Mutating a minibinder against a tick survivin

The target is a putative survivin from hard ticks (Ixodidae), possibly just one domain of the protein.

Target sequence: MASEAPAKASTATLALSEIPSNLSQLSVLTLRTDMGMCRESNRLTSFARWPFQENCACTPAKMAQAGFYHCPIDNEPDLARCYVCFKELTGWEPDDDPVKEHARSMDCAFVQLRKTEADMTAREFLLLENARHRNRATKLKTVFDAMVEEKRRLVARAIAARRRKR

Starting minibinder: EILLDDDVVEEVEEFAEDSVEEAEELAKDKEDEKMVKIFKKMLKKMLKKIVKKYKKKGLSLKQFRDEMPKVNEFIDDFQIFLVL

Predicted starting complex, target first:
Amino acid sequence: MASEAPAKASTATLALSEIPSNLSQLSVLTLRTDMGMCRESNRLTSFARWPFQENCACTPAKMAQAGFYHCPIDNEPDLARCYVCFKELTGWEPDDDPVKEHARSMDCAFVQLRKTEADMTAREFLLLENARHRNRATKLKTVFDAMVEEKRRLVARAIAARRRKR
Amino acid sequence: EILLDDDVVEEVEEFAEDSVEEAEELAKDKEDEKMVKIFKKMLKKMLKKIVKKYKKKGLSLKQFRDEMPKVNEFIDDFQIFLVL
């Protein structure tokens, strides 16, 4: 069997999208010891099975420089996440520039700094870590509140179902 | 390699205070506030050890970054504790 051309639909694809799911957000919670993704070299290593290795704008090196690490899930083998703002992007195409795509997140401290790891001062590094901690806390609270609200809805439905019994 | 200087001590202290303020914002009741006070003491102790090591050895910025994961994990875990 001849190999297929995996890049066939690149021009028909919509812009990169975020994946809003409780499972992905819960994965961030459980990876609270997401060890060392503040280090560009560790982010680079995470892309070992990334689909776009060469001859593209979104190589592992470019992705890592832009603050992303690879965090694939079953249906999204190209899922990437920023280590500072936790923005998750999927639907990558070879011509996507990870710096440009990340810059759409104007609130991200990594984007606002506009530096690679090599150019950072100690102050800038600490400011990014503080931003990461704040962003992580916000995501934890959001996911936890959503889980509590879903539990409340399930309990209310169960109570209503019992009252409908004859 | 860039060696850390005395200005980094002030930056580390600001980082610690900001981290404590974030924890204070997450605290829901007086029991959490008590735990935040313990967190503050532990965090400052951890950071003082790192700064002391750097002053004695003249560690580079890269070496400073390599010491910070333990501190970051401690902060991350405490945030989970406060939220859950």

All structures and binding outcomes here are computed by a model, not measured.

The first design mutates the binder's Glu11 to Gln and Ile75 to Asp. Glu11 lies against the target's Arg123 and hydrogen bonds to its backbone, while Ile75 rests on the target's His133. In the prediction, the pair appears highly detrimental to binding, and the starting sequence remains the working design. The model cannot place the variant reliably. Burying a charge where isoleucine sat is a plausible cause, though the two mutations can't be separated.

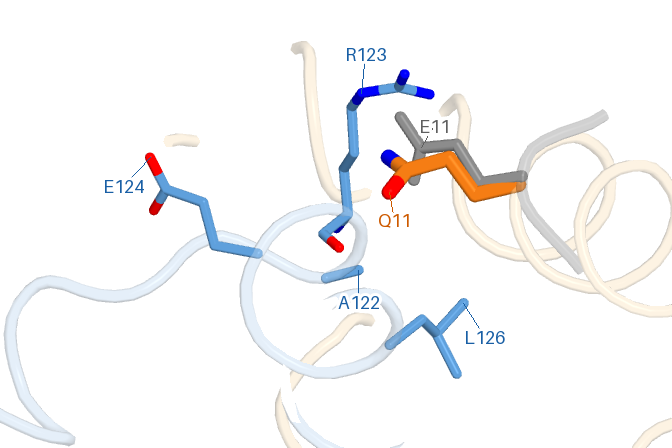
Glu11 to Gln overlaid on the earlier pose near the target's Arg123 and Leu126, with the old side chain gray, the new one orange and target residues blue. Dashes in these pictures mark polar contacts in a single prediction; the text follows the consensus of the predictions, so the two can differ.

Next, Leu84 goes to Tyr at the binder's tail, where the leucine leans on the target's Phe144. I'd call this neutral for predicted binding, and it isn't kept. The tyrosine only grazes the target's Leu26 and Phe144, so its extra bulk seems to find little use.

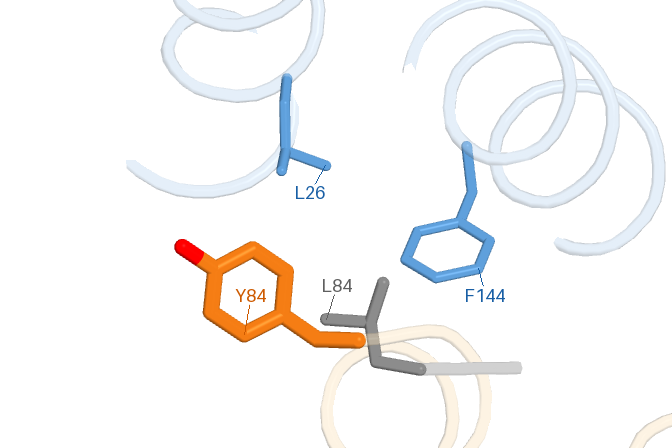
Leu84 to Tyr beside the target's Leu26 and Phe144.

Now Glu11 goes to Pro and Lys62 to Gln. Glu11 sits against the target's Arg123, and Lys62, in the binder's third helix, is close to the target's Arg39. From what the model says, the pair likely enhances binding, and it becomes the working design. Pro11 still rests on Arg123, and the binder's Glu10 gains a salt bridge to that arginine. Gln62 hardly reaches Arg39, but it ends an encounter between positive charges. Either change could explain the gain. Since position 11 can do without glutamate, Asp75 also looks the likelier problem in the first design.

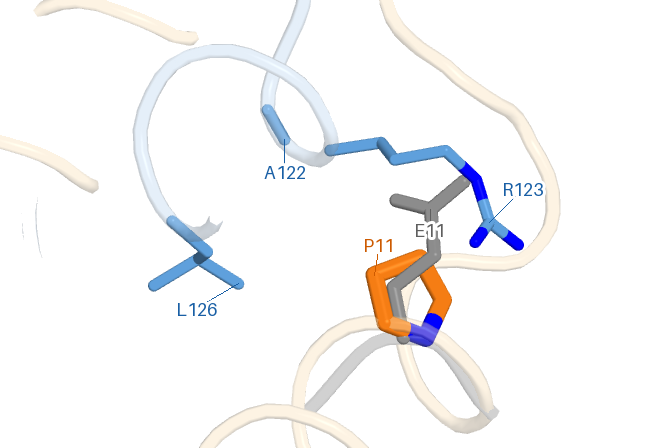
Glu11 to Pro with the target's Ala122, Arg123 and Leu126.

The next design takes Phe15 to Ser and Phe64 to Asp. Phe15, in the first helix, spreads across the target's Leu126, Glu129, Asn130 and His133. Phe64, in the third, covers the target's Ala122, Phe125 and Leu126. These mutations appear severely detrimental to modelled binding and are dropped. No trustworthy complex emerges, probably because small polar side chains cannot replace two rings covering a largely greasy patch.

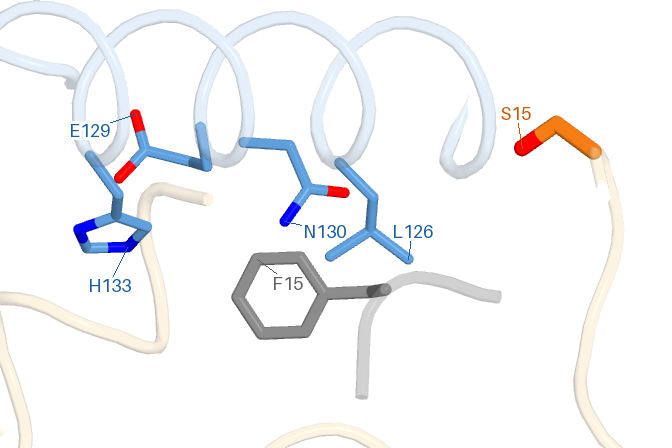
Phe15 to Ser overlaid on the earlier pose, with the target's Leu126, Glu129, Asn130 and His133.

Phe15 to Leu comes with Gln79 to Phe. Phe15 has the broad footprint just described, and Gln79 touches the target's His133 and hydrogen bonds to its backbone. I'd call this pair a predicted loser for binding, so it is set aside. Leu15 reaches only Asn130, while Phe79 lies on the target's His133 and Ala137 without the hydrogen bond. Lost coverage, the lost bond or both may be responsible.

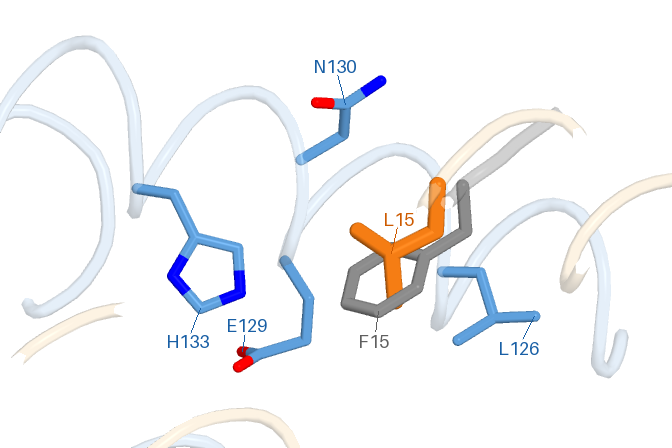
Phe15 to Leu against the target's Leu126, Glu129, Asn130 and His133.

Then Glu22 goes to Ile and Asp76 to Ala. Glu22 forms a salt bridge with the target's Arg134 and touches its Ala137. Asp76 pairs with the target's Arg132, hydrogen bonds to His133 and contacts Met35 and Arg136. The model suggests that binding likely improves, and both mutations join the working design. Ile22 settles against His133 and Arg134, and Ala76 against Met35. Nonpolar contact may suit these spots because burying a charge costs it its water, but the contacts alone don't explain a gain that sacrifices salt bridges.

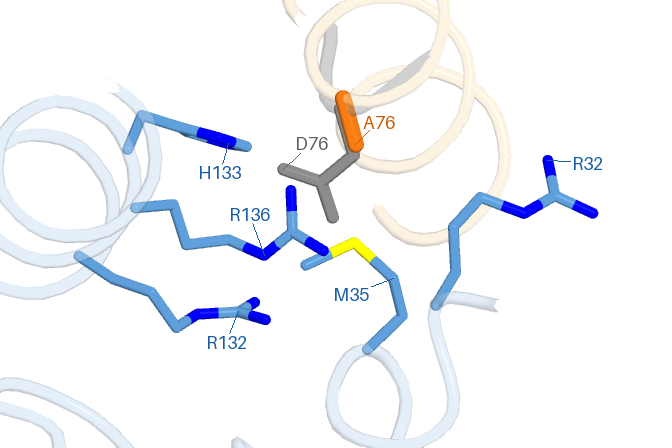
Asp76 to Ala among the target's Arg32, Met35, Arg132, His133 and Arg136.

Another design mutates Glu10 to Tyr and Leu61 to Glu. Glu10 pairs with the target's Arg123, and Leu61 rests on the target's Thr121 and Ala122. The combination appears inconsequential for predicted binding and isn't carried forward. Tyr10 only brushes Arg123, while Glu61 keeps the leucine's contacts and adds a hydrogen bond to the backbone of Ala122. A loss and a gain may cancel, or neither may matter much.

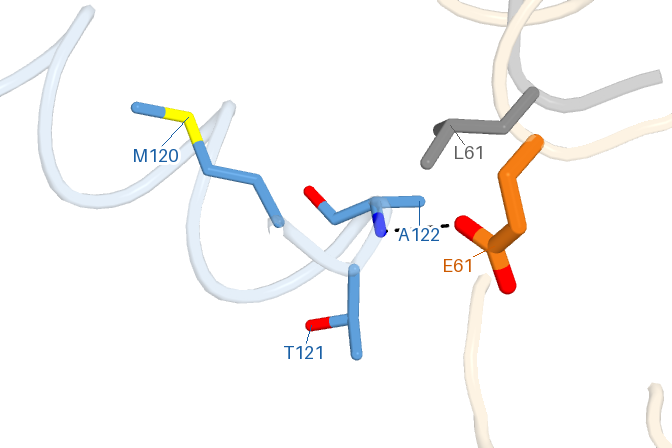
Leu61 to Glu near the target's Met120, Thr121 and Ala122.

Phe64 to Tyr is paired with Gln79 to Lys. Phe64 sits on the target's Phe125 and Leu126, and Gln79 touches the target's Ala137 while bonding to the backbone of His133. I'd call this a heavy loser for computed binding, and the working design stands. Tyr64 scarcely meets Leu126, and Lys79 makes only faint contact with His133 and Ala137. A hydroxyl may fit poorly in the hydrophobic patch, and lysine may be unwelcome near so many target arginines. Either could dominate.

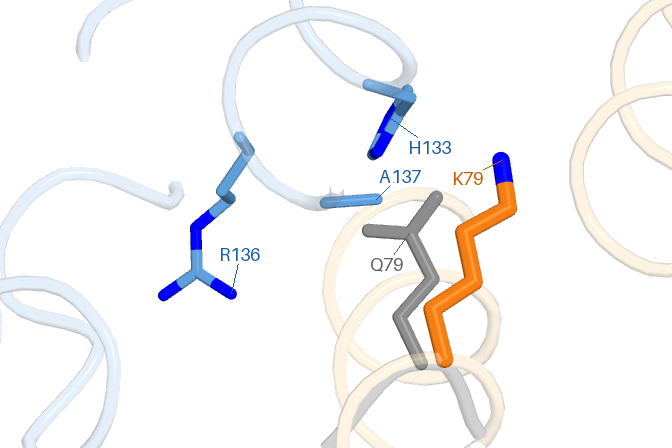
Gln79 to Lys beside the target's His133, Arg136 and Ala137.

Ile80 goes to Asp on its own. This third-helix isoleucine touches the target's Thr30 and Leu140. According to the model, the mutation likely strengthens binding, and it enters the working design. Asp80 forms salt bridges with the target's Arg32 and Arg136. A negative charge between these arginines seems to be worth more than the hydrophobic contact it replaces.

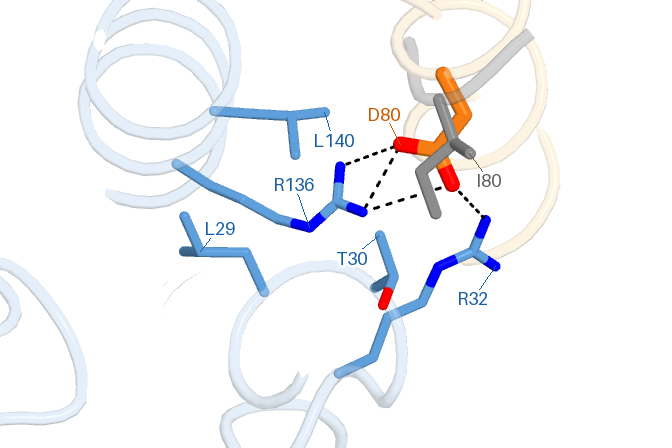
Ile80 to Asp with the target's Thr30, Arg32, Arg136 and Leu140.

Nearby, Glu73 goes to Gln. The glutamate makes its own salt bridge to the target's Arg32. This appears inconsequential for modelled binding, so Glu73 stays. Gln73 only skims Arg32 and the target's Met35. The bridge may be dispensable because the binder's Asp77 and Asp80 already engage that arginine.

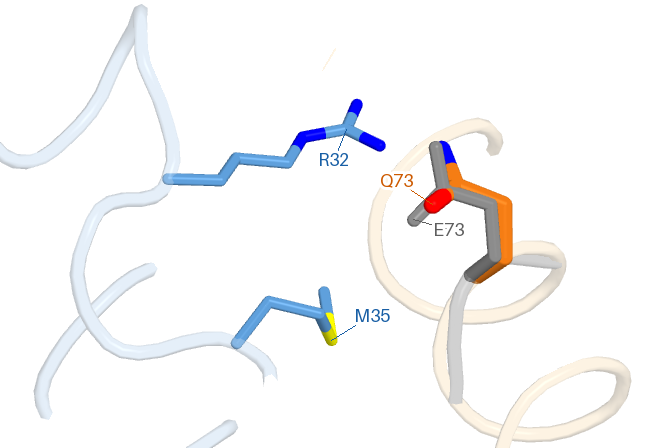
Glu73 to Gln near the target's Arg32 and Met35.

In the first helix, Glu21 goes to Asp. The glutamate has only a glancing contact with the target's Arg134. I'd call the mutation neutral in the prediction, and it isn't adopted. Asp21 is just as marginal, as might be expected when the charge is conserved at the edge of an interface.

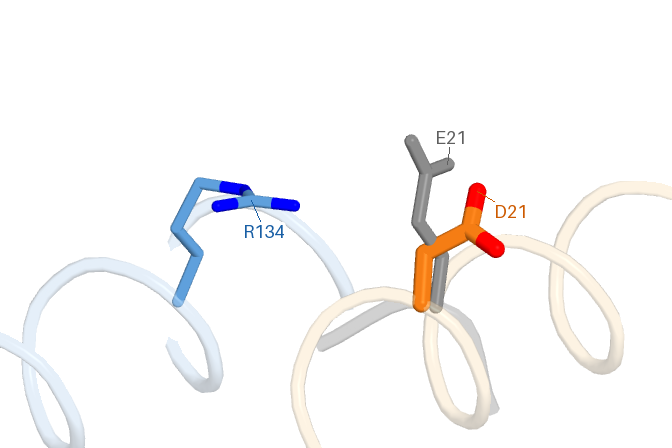
Glu21 to Asp beside the target's Arg134.

The next design changes Leu4 to Phe and Asp77 to Val. Leu4, in the binder's opening loop, just brushes the target's Ala122, while Asp77 pairs with the target's Arg32. From what the model says, these mutations likely diminish binding, and they are discarded. Phe4 finds no lasting contact, and Val77 hardly meets Arg32. The lost salt bridge is the more obvious suspect, though it isn't tested alone.

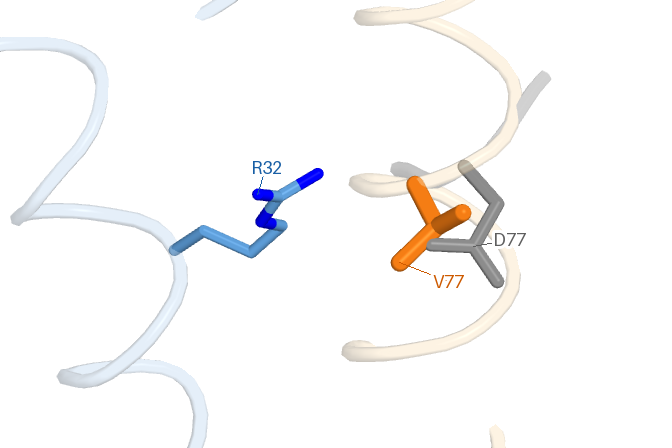
Asp77 to Val next to the target's Arg32.

Asp66 to Asn comes with Glu73 to Asn. The old residues form salt bridges with the target's Arg39 and Arg32, respectively. The pair appears to leave predicted binding about where it was, and neither mutation is kept. Both asparagines make only light contact with those arginines. These bridges seem to contribute little, perhaps because water competes well for the charges.

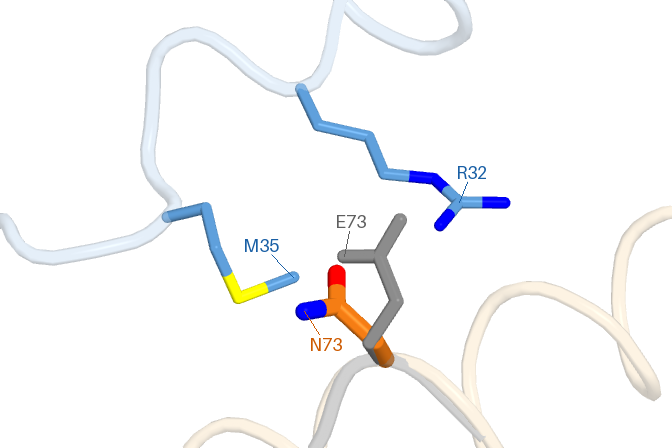
Glu73 to Asn with the target's Arg32 and Met35.

Asp18, which lies against the target's Asn130, goes to Gln. I'd call this neutral for computed binding, and the working design is unchanged. Gln18 holds the same contact, and the backbone of the binder's Phe15 gains a hydrogen bond to Asn130. The position apparently doesn't need a charge.

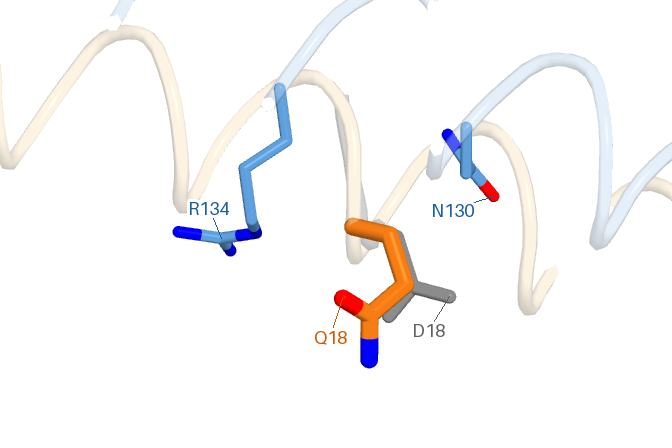
Asp18 to Gln near the target's Asn130 and Arg134.

Now Gln62 goes to Val and Asp80 to Asn. Gln62 sits at the fringe of the target's Arg39 and Glu117, while Asp80 bridges the target's Arg32 and Arg136. The model indicates that binding likely weakens, so both are left behind. Val62 remains peripheral, and Asn80 has just a hydrogen bond to Arg136. Asparagine is nearly aspartate's shape, so together with the Ile80 result this suggests that charge matters here, although Val62 may share the blame.

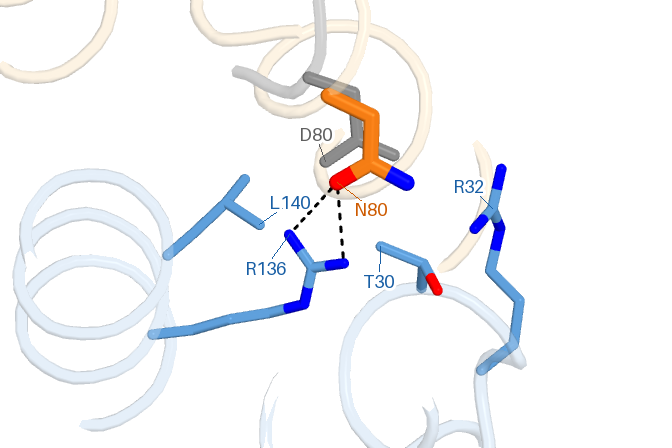
Asp80 to Asn among the target's Thr30, Arg32, Arg136 and Leu140.

Ile2 goes to Lys in the opening loop, where the isoleucine has no consistent contact with the target. The mutation appears inconsequential for predicted binding and isn't retained. Lys2 also stays clear of the target, which probably explains the indifference.

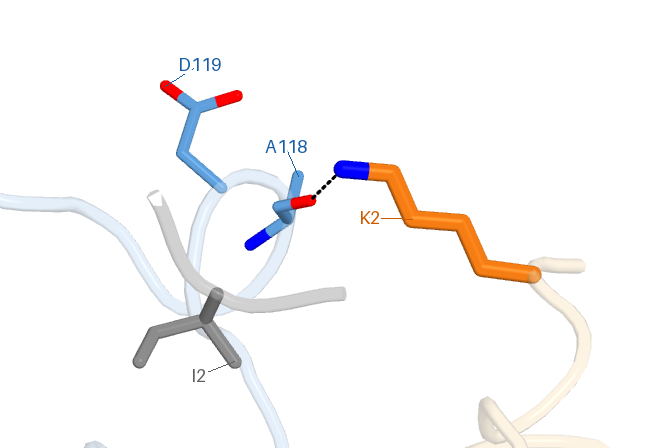
Ile2 to Lys near the target's Ala118 and Asp119, with the old binder overlaid on the new pose.

Glu14 to Asp is combined with Glu73 to Gln. Glu14 pairs with the target's Arg123, and Glu73 with its Arg32. I'd call the pair neutral for modelled binding, and both glutamates stay. Asp14 preserves the salt bridge despite its shorter reach, and Gln73 again only grazes Arg32 and Met35. Either acid seems to serve at position 14.

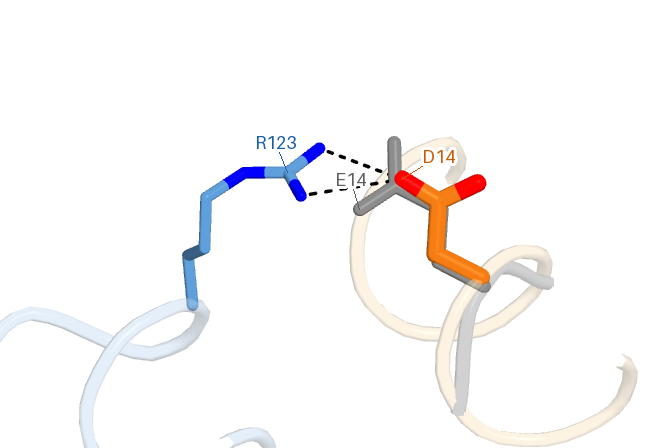
Glu14 to Asp beside the target's Arg123.

Glu73, the partner of the target's Arg32, then goes to Phe. From what the model says, this likely reduces binding, and it is dropped. Phe73 lies against the target's Met35 and gives up the salt bridge. Since glutamine and asparagine lose that bridge with no clear cost, the trouble is probably the large hydrophobic ring in a spot that suits polar residues.

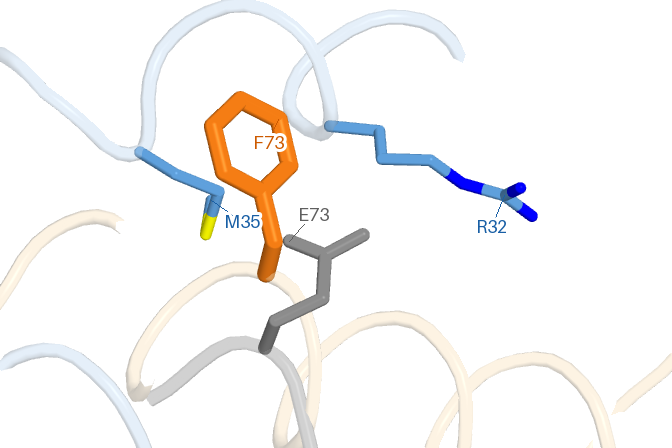
Glu73 to Phe with the target's Arg32 and Met35.

The best design overall carries Glu11 to Pro, Glu22 to Ile, Lys62 to Gln, Asp76 to Ala and Ile80 to Asp. It is predicted to bind far better than the start, and the model is confident in its interface.

Final minibinder: EILLDDDVVEPVEEFAEDSVEIAEELAKDKEDEKMVKIFKKMLKKMLKKIVKKYKKKGLSLQQFRDEMPKVNEFIADFQDFLVL

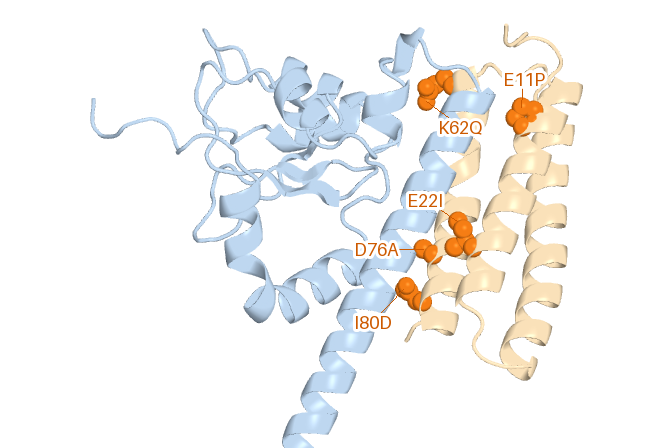
The final complex, with the target pale blue, the binder pale orange and the side chains that differ from the start as orange spheres.

The predictions favor a binder with a hydrophobic center on the target's Phe125, Leu126 and His133. The binder's Phe15, Phe64, Met68 and Ile75 supply it, with Asn72 hydrogen bonding to the target's Glu129 and His133, and Gln79 alongside. Every design that alters position 15, 64, 75 or 79 fares worse, though always with a second mutation present, so the cautious choice is to keep both phenylalanines, the isoleucine and the glutamine. The binder's Arg65 pairing with the target's Glu117, and Val83 resting on its Leu140, extend the interface but go untested.

Around that center, the predictions favor well-placed acids facing the target's arginines. The clearest case is Asp80 between Arg32 and Arg136, probably supported by Asp77. Not every salt bridge earns its place, though. Neutral polar residues do about as well at binder positions 66 and 73, and nonpolar Ile22 and Ala76 together do better than the acids they replace. Pro11 with an uncharged residue at 62 is also favored. The things to avoid are a bulky ring at 73 and, less certainly, polar groups in the hydrophobic center and lysines at 62 or 79, near the target's positive charges.